# Shaping a helical minibinder for a mixed polar and greasy surface

How can a few helices satisfy a surface that interleaves greasy side chains, charges and exposed backbone? On this antibiotic biosynthesis monooxygenase from Pseudomonadota, the site spans both helices and strands. Covering its hydrophobic parts releases water, but any polar group buried alongside them needs a new partner.

Target sequence: MYGVMGKMKAQPGKRADLVAILLDATADMPGCRSYIVAEDLNDADAIWITEVWDDEASHKASLTLPDVKAAITKARPLIAGFESQTITRVLGGTGL

Starting binder, 85 residues: SNFSRMKEEIIQILLKNKKAREAALELYSAWTNGEISEEEAYDRFFEVAADVLSENGKSQYWTMLEFMALDFLTEFAKRVERGEQ

Computed backbone of the complex, before any changes:
């Protein structure tokens, strides 16, 4: 399995709106095993996203889904930046 | 910043790829001249740049590229116009 994880920053005061957009758009994506959005408890502007996919191709395909593309367009002005981005080989885990 | 470092890494990978340089010049010119829409420039640049990143083992940057494709197109095309390699 293919993992994607990262931390991004919302514009001041926009984190809740950003989270809502991401969760709505990602509820049903082919090949997605897990998609977790979490608020950072120490930085009010930061969110963490942890993703598990069947493979890299499934992740790439998700970025072209109409609902995902619409969400990315709506989310873009709410994003201040990206703090980290990492890919992994997922070996398993509870809930997968 | 980590954001600035990751952006620069992406730009440097794209600068080494002839297909990416040619696509960026074409798309940036067409978009800024009103020949194609912002959405079309976005979609076409993302497709080319995402493939180049994958070929270089940098698919972790696909999400950042997707959210910021027009910013990347603009910065990258300007650097190519200046003769950066």
């Amino acid at each position: 399995m293919y993992g994607v994880m990262g931390k991004m920053k919302a514009q001041p005061g926009k984190r809740a709106d950003l989270v809502a957009i991401l969760l709505d758009a990602t509820a049903d994506m082919p090949g997605c095993r897990s998609y977790i959005v979490a608020e950072d408890l120490n930085d009010a502007d930061a969110i963490w996203i942890t993703e598990v996919w069947d493979d890299e191709a499934s992740h790439k395909a998700s970025l072209t889904l109409p609902d995902v593309k619409a969400a990315i367009t709506k989310a873009r002005p709410l994003i201040a930046g990206f703090e980290s981005q990492t890919i992994t080989r997922v070996l398993g885990g509870t809930g997968l | 910043s980590n954001f600035s470092r990751m952006k620069e890494e992406i730009i440097q990978i794209l600068l080494k790829n002839k297909k990416a340089r040619e696509a960026a010049l074409e798309l940036y010119s067409a978009w800024t001249n009103g020949e194609i829409s912002e959405e079309e420039a976005y979609d076409r640049f993302f497709e080319v740049a995402a493939d180049v990143l994958s070929e270089n083992g940098k698919s972790q940057y696909w999400t950042m590229l997707e959210f910021m494709a027009l910013d990347f197109l603009t910065e990258f095309a300007k650097r190519v116009e200046r003769g950066e390699q």

All structures and edit outcomes here come from prediction, not measurement. Initially, binder helix 1 lies against the target's Gly81–Gln85 strand, helix 3 meets target Lys60, Leu63, Lys69 and Arg76, and helix 4 spans both regions. Each mutant is made from, and compared with, the baseline, meaning the best design so far.

## M6L+F46A+E47H

Compared with the baseline, M6L+F46A+E47H is predicted to reduce affinity sharply. Binder Met6 rests along target Phe82–Gln85, which branched leucine only grazes. Alanine loses binder Phe46's contact with target Leu63, and histidine gives up a faint one with target Lys60. Lost hydrophobic packing is a plausible cause. The baseline stays.

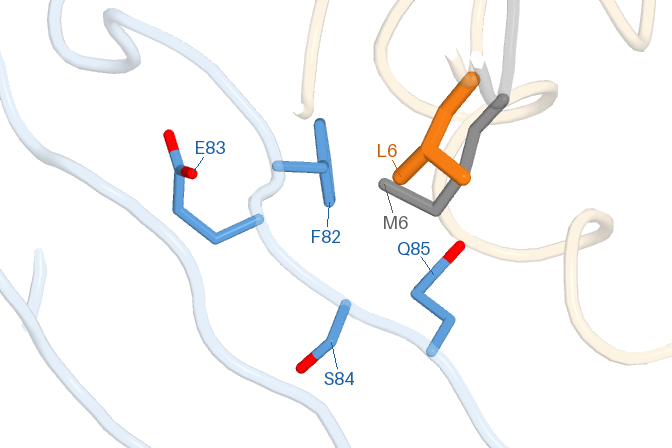
M6L beside target Phe82–Gln85, with the old side chain gray, the new one orange and target residues blue. Throughout, dashed lines are the polar contacts of just the one model drawn; only those that persist from model to model count as bonds in the text.

## F3H+F67M

For F3H+F67M, we'd expect binding on par with the baseline's. Binder His3 still covers target Gly81 and Phe82 and adds hydrogen bonding to the Phe82 backbone. On helix 4, methionine keeps binder Phe67's contacts with target Ile72, Ile79 and Phe82, as a flexible hydrophobe can. Neither edit is kept.

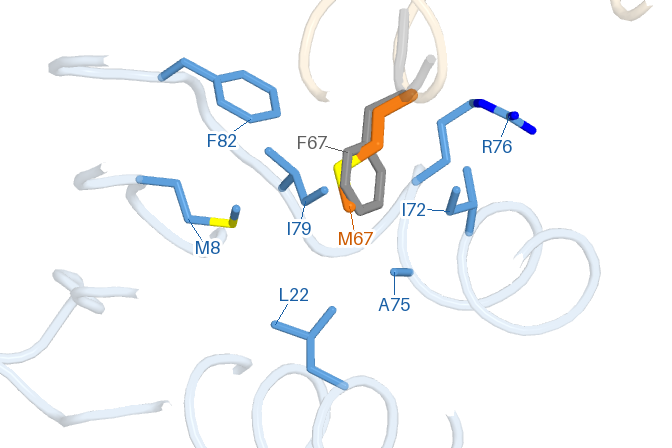
F67M among target Met8, Leu22, Ile72, Arg76, Ile79 and Phe82.

## E66Q+L70V

The predicted bottom line on E66Q+L70V is improved binding. Binder Glu66 holds a charge against hydrophobic target Leu63 and Ile72. Neutral glutamine is probably easier to bury, and its amide can donate a hydrogen bond, here to the target's Leu63 backbone. Binder Val70 also begins to brush target Arg76. The pair becomes the baseline.

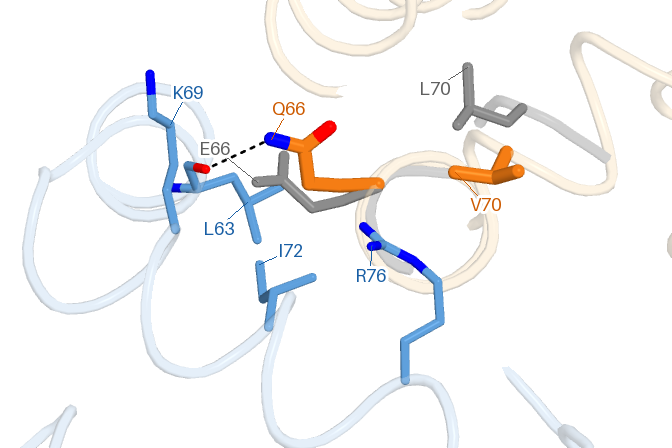
E66Q+L70V near target Leu63, Lys69, Ile72 and Arg76.

## E39Q+W62Y+F67N

The E39Q+W62Y+F67N mutant probably binds much less strongly, according to the model. Binder Gln39 and Tyr62 gain hydrogen bonds to target Thr73 and Glu56, respectively. However, binder Asn67 no longer reaches target Leu22 and puts a polar amide among greasy side chains, which may outweigh those gains. The edits are dropped.

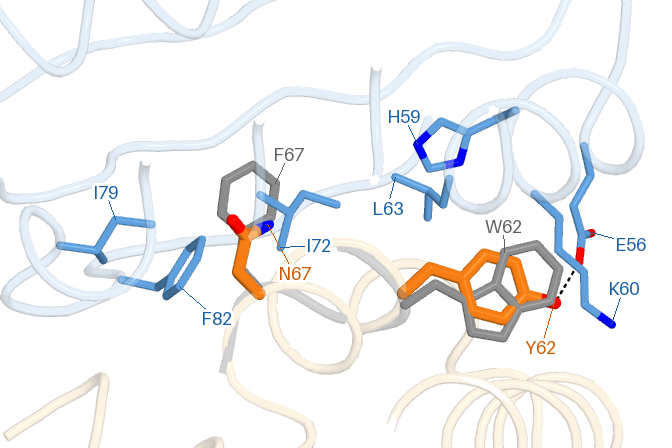
F67N+W62Y with target Glu56, His59, Lys60, Leu63, Ile72, Ile79 and Phe82.

## D51V+S59N

For binding to the target, D51V+S59N is predicted to be harmful. Valine removes binder Asp51's salt bridge with target Lys60 and finds no replacement contact. Binder Asn59 hydrogen-bonds to target Glu56, but this apparently fails to repay the lost charge pair. The baseline stands.

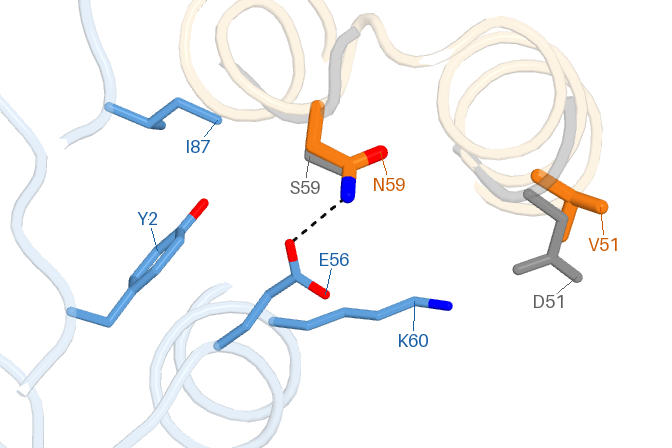
S59N+D51V near target Tyr2, Glu56, Lys60 and Ile87.

## E39K+F67M

If E39K+F67M is made, modelled binding is likely to be poorer. Binder Lys39 brings a positive charge close to target Lys69, and binder Met67 falls short of target Leu22. Methionine was tolerated earlier, which suggests repulsion, although the baseline has since changed and either edit could contribute. Both are discarded.

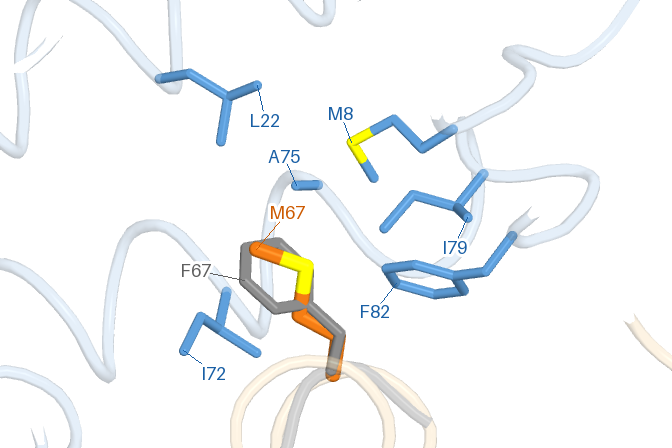
F67M among target Met8, Leu22, Ile72, Ala75, Ile79 and Phe82.

## S54Q+M64I

Relative to the baseline, S54Q+M64I is predicted to enhance affinity. Binder Ser54, on helix 3, has no lasting target contact, whereas the longer glutamine hydrogen-bonds to target Glu56. On helix 4, isoleucine keeps binder Met64's contact with target Phe82 and adds Gln85. Longer polar reach and firmer packing could both help. This is the new baseline.

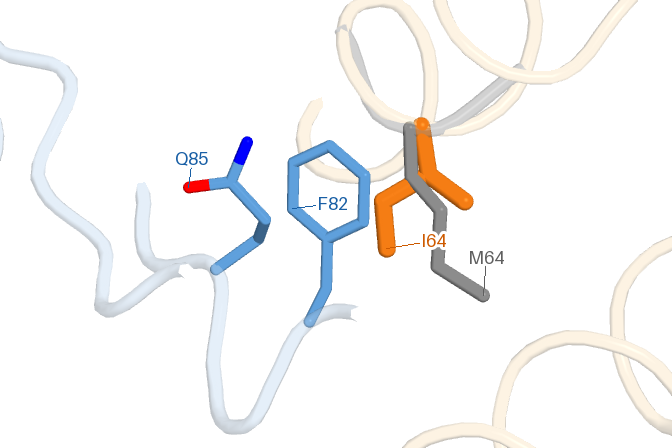
M64I against target Phe82 and Gln85.

## F3D+A30L

With F3D+A30L, we'd expect binding to match the baseline's. Binder Asp3 gives up the ring's packing on target Phe82 but hydrogen-bonds to that residue's backbone, so position 3 seems not to require an aromatic. Binder position 30, on helix 2, stays clear of the target. Neither edit carries forward.

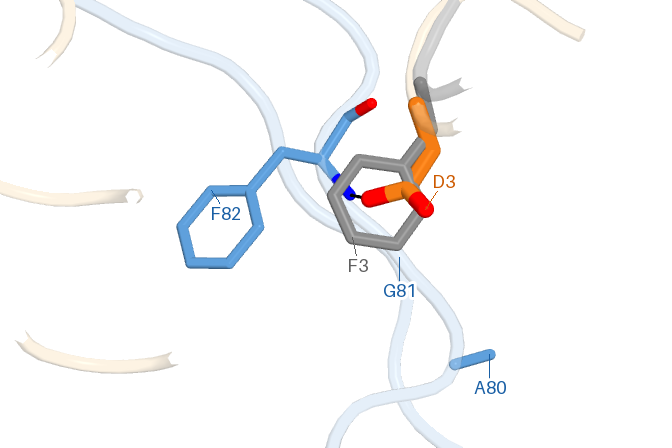
F3D beside target Ala80, Gly81 and Phe82.

## F46N+W62E

For F46N+W62E, the computed verdict is much poorer binding. Asparagine abandons binder Phe46's packing on target Leu63 and Thr64. Glutamate replaces binder Trp62's broad contact with target Glu56 and Lys60 by a salt bridge to Lys60, probably a poor trade for so much nonpolar surface. The baseline holds.

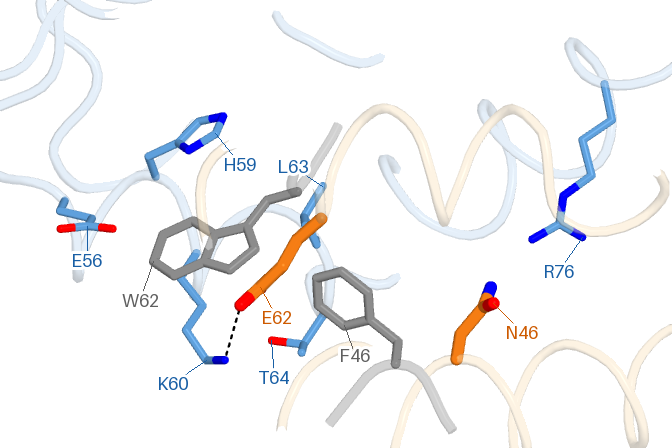
W62E+F46N near target Glu56, His59, Lys60, Leu63, Thr64 and Arg76.

## F3R+I64N+M68F

In the model, F3R+I64N+M68F probably binds far less strongly. Binder Arg3 gains a salt bridge to target Glu83, and binder Phe68 adds contact with target Arg76. Binder Asn64, though, loses target Gln85 and sets an amide against target Phe82. Burying that polar group is one possible cost. None is retained.

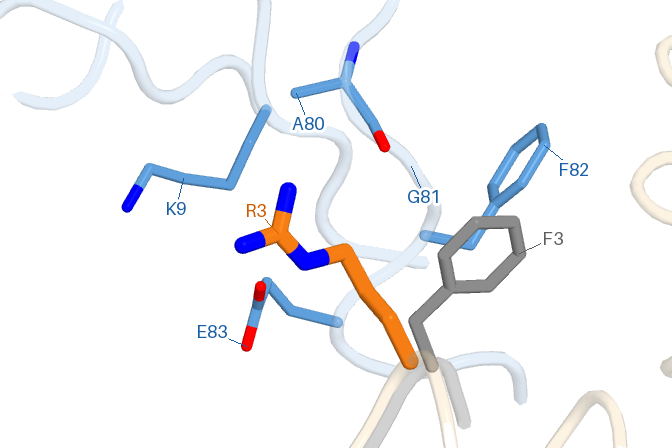
F3R beside target Lys9 and Ala80–Glu83.

## F3Y+F67E

F3Y+F67E is predicted to be very harmful to binding. Binder Tyr3 reproduces phenylalanine's contacts, which directs suspicion to position 67. There, glutamate loses target Met8 and Leu22 and places a carboxylate among target Ile72, Ile79 and Phe82, with little to compensate for shedding its water. The baseline remains.

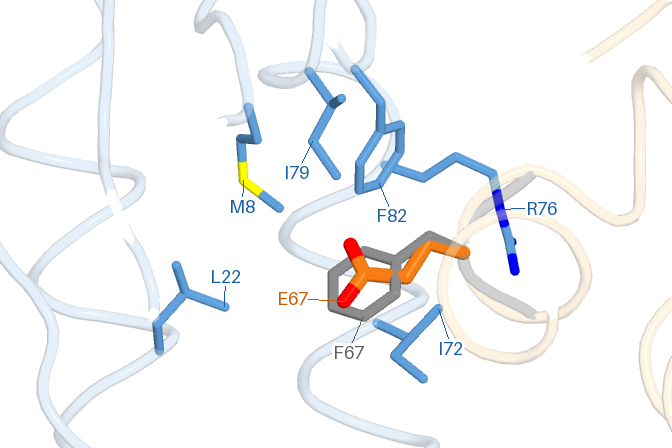
F67E among target Met8, Leu22, Ile72, Arg76, Ile79 and Phe82.

## F3H+Q66Y

With F3H+Q66Y in place, predicted binding is likely to be comparable. Binder His3 again hydrogen-bonds to the target's Phe82 backbone. Tyrosine exchanges binder Gln66's hydrogen bond to target Leu63 for packing across target Leu63, Thr64, Lys69 and Ile72, apparently an even trade. The edits are not adopted.

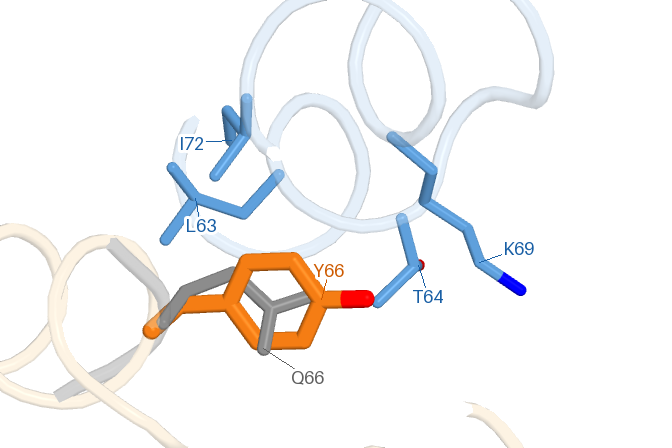
Q66Y against target Leu63, Thr64, Lys69 and Ile72.

## F3R+F46I+Q60F

Against the baseline, F3R+F46I+Q60F is predicted to reduce affinity greatly. Binder Ile46, though hydrophobic, loses target Leu63 and Thr64, suggesting that shape matters there. Binder Phe60 keeps target Ile87 but loses Thr86. Binder Arg3 hydrogen-bonds to the target's Ala80 backbone, while binder Asn2 and Met6 let go of target Glu83. The baseline is unchanged.

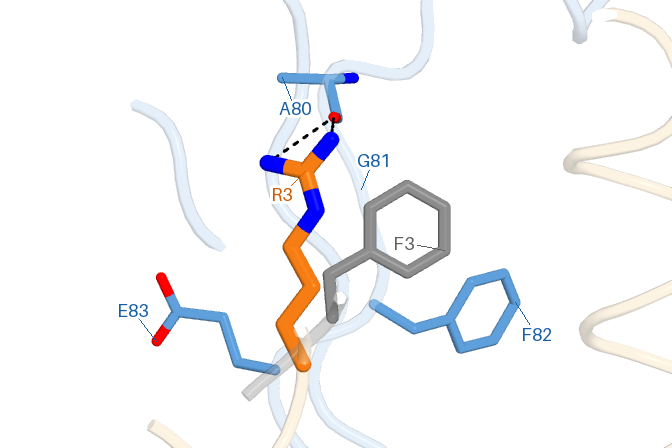
F3R beside target Ala80–Glu83.

## S4A+Y42L+W62L

For S4A+Y42L+W62L, we'd expect stronger binding than the baseline's. Binder Ala4 lies off the interface, Leu42 only skims target Arg76, and Leu62 keeps target Lys60 but leaves Glu56. These reduced contacts don't explain the gain by themselves. Binder Gln54 now packs against and hydrogen-bonds to target Lys60, perhaps using room vacated by tryptophan. All three edits join the baseline.

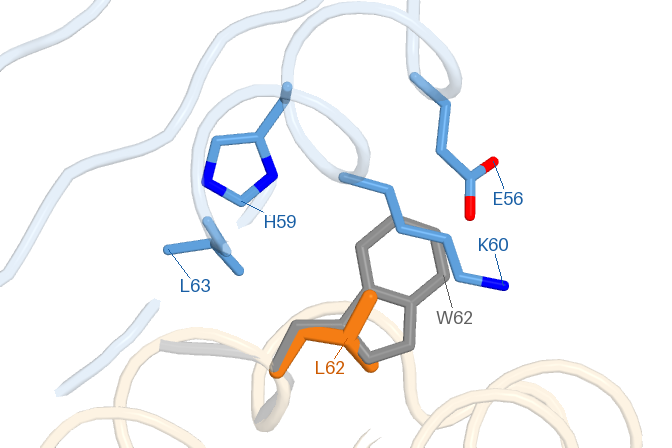
W62L near target Glu56, His59, Lys60 and Leu63.

## Q54E+M68F

The prediction for Q54E+M68F comes down to unaffected binding. Binder Glu54 forms a salt bridge with target Lys60 but sits near the like-charged target Glu56, so attraction and repulsion may cancel. Binder Phe68 preserves methionine's packing on target Ile79 and Phe82 and adds Arg76. Neither is kept.

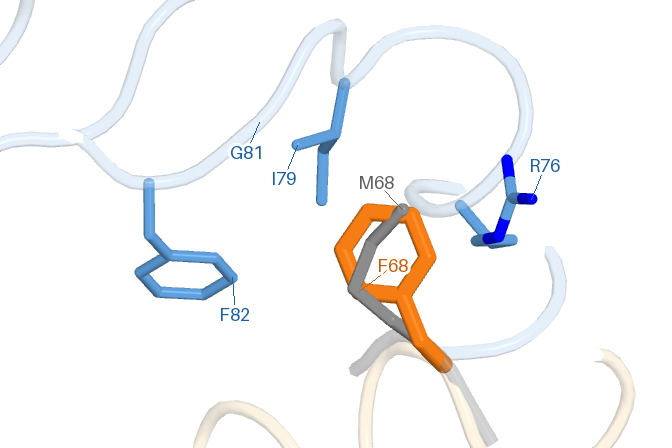
M68F with target Arg76, Ile79, Gly81 and Phe82.

## N2Y+M68D+V70Q

The N2Y+M68D+V70Q mutant probably binds less strongly, by prediction. Binder Tyr2 shifts asparagine's backbone hydrogen bond from target Glu83 to Gln85. Binder Asp68 leaves target Ile79 and Phe82, and binder Gln70 loosens valine's contact with target Arg76. Uncovering that hydrophobic patch may be the main cost. The baseline stays.

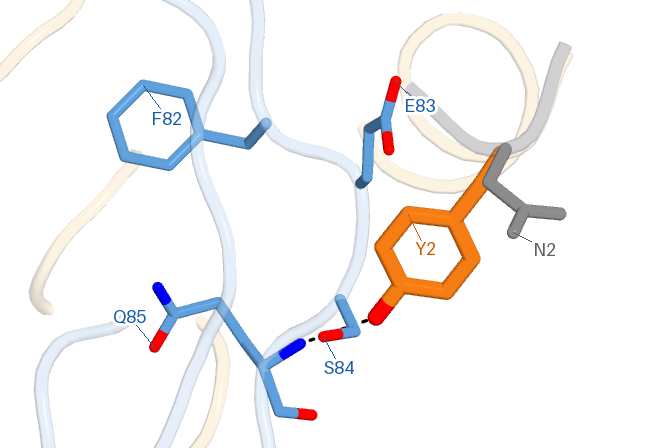
N2Y along target Phe82–Gln85.

## M6Q+F67W

For target binding, M6Q+F67W is expected to be detrimental. Binder Trp67 keeps phenylalanine's contacts and adds target Ala75. Binder Gln6, however, only skims the strand, and binder Phe3 loses its packing on target Gly81 and Phe82. Helix 1 may be loosening, though the larger ring could also contribute. Both edits are dropped.

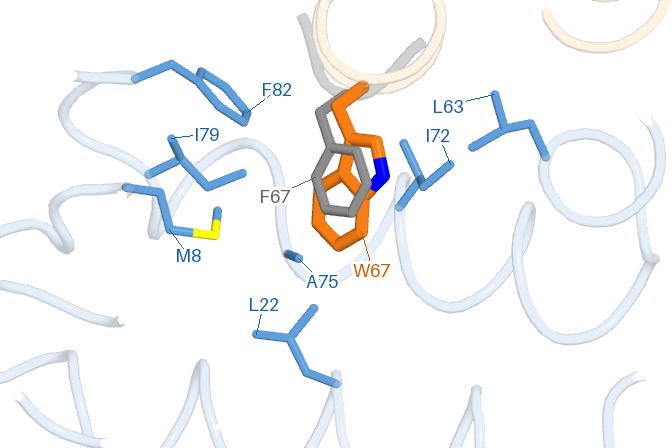
F67W among target Met8, Leu22, Leu63, Ile72, Ala75, Ile79 and Phe82.

## What this target wants from a binder

The best design carries S4A+Y42L+S54Q+W62L+M64I+E66Q+L70V. It is predicted to bind far better than the starting binder, with a confidently modelled interface.

Final sequence: SNFARMKEEIIQILLKNKKAREAALELYSAWTNGEISEEEALDRFFEVAADVLQENGKSQYLTILQFMAVDFLTEFAKRVERGEQ

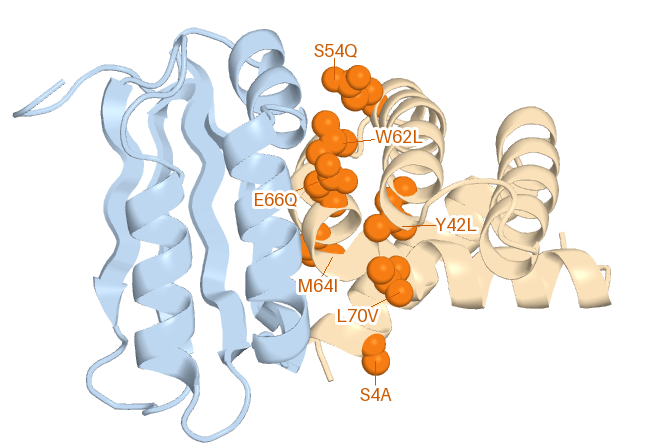
The final complex, with the target pale blue, the binder pale orange and side chains that differ from the start as orange spheres.

The predictions favor a hydrophobic center. Binder Phe67 reaches target Met8, Leu22, Ile72, Ile79 and Phe82, while binder Ile64 and Met68 also cover Phe82. Binder Phe46 rests on target Leu63 and Thr64, and binder Met6 follows the strand. Every mutant replacing either of these last two fares worse, though always alongside other edits.

Around that center, they favor matched polar groups: binder Asp43 and Asp51 opposite target Lys69 and Lys60, binder Gln54 bridging target Glu56 and Lys60, and an uncharged residue at binder position 66. Compact leucine suits binder position 62, and position 3 tolerates histidine or aspartate.

The predictions argue against polar or charged side chains at binder positions 46, 64, 67 and 68, against a positive charge facing target Lys69, and, more tentatively, against arginine at binder position 3. Above all, avoid buying a hydrogen bond or salt bridge at the price of the central hydrophobic packing.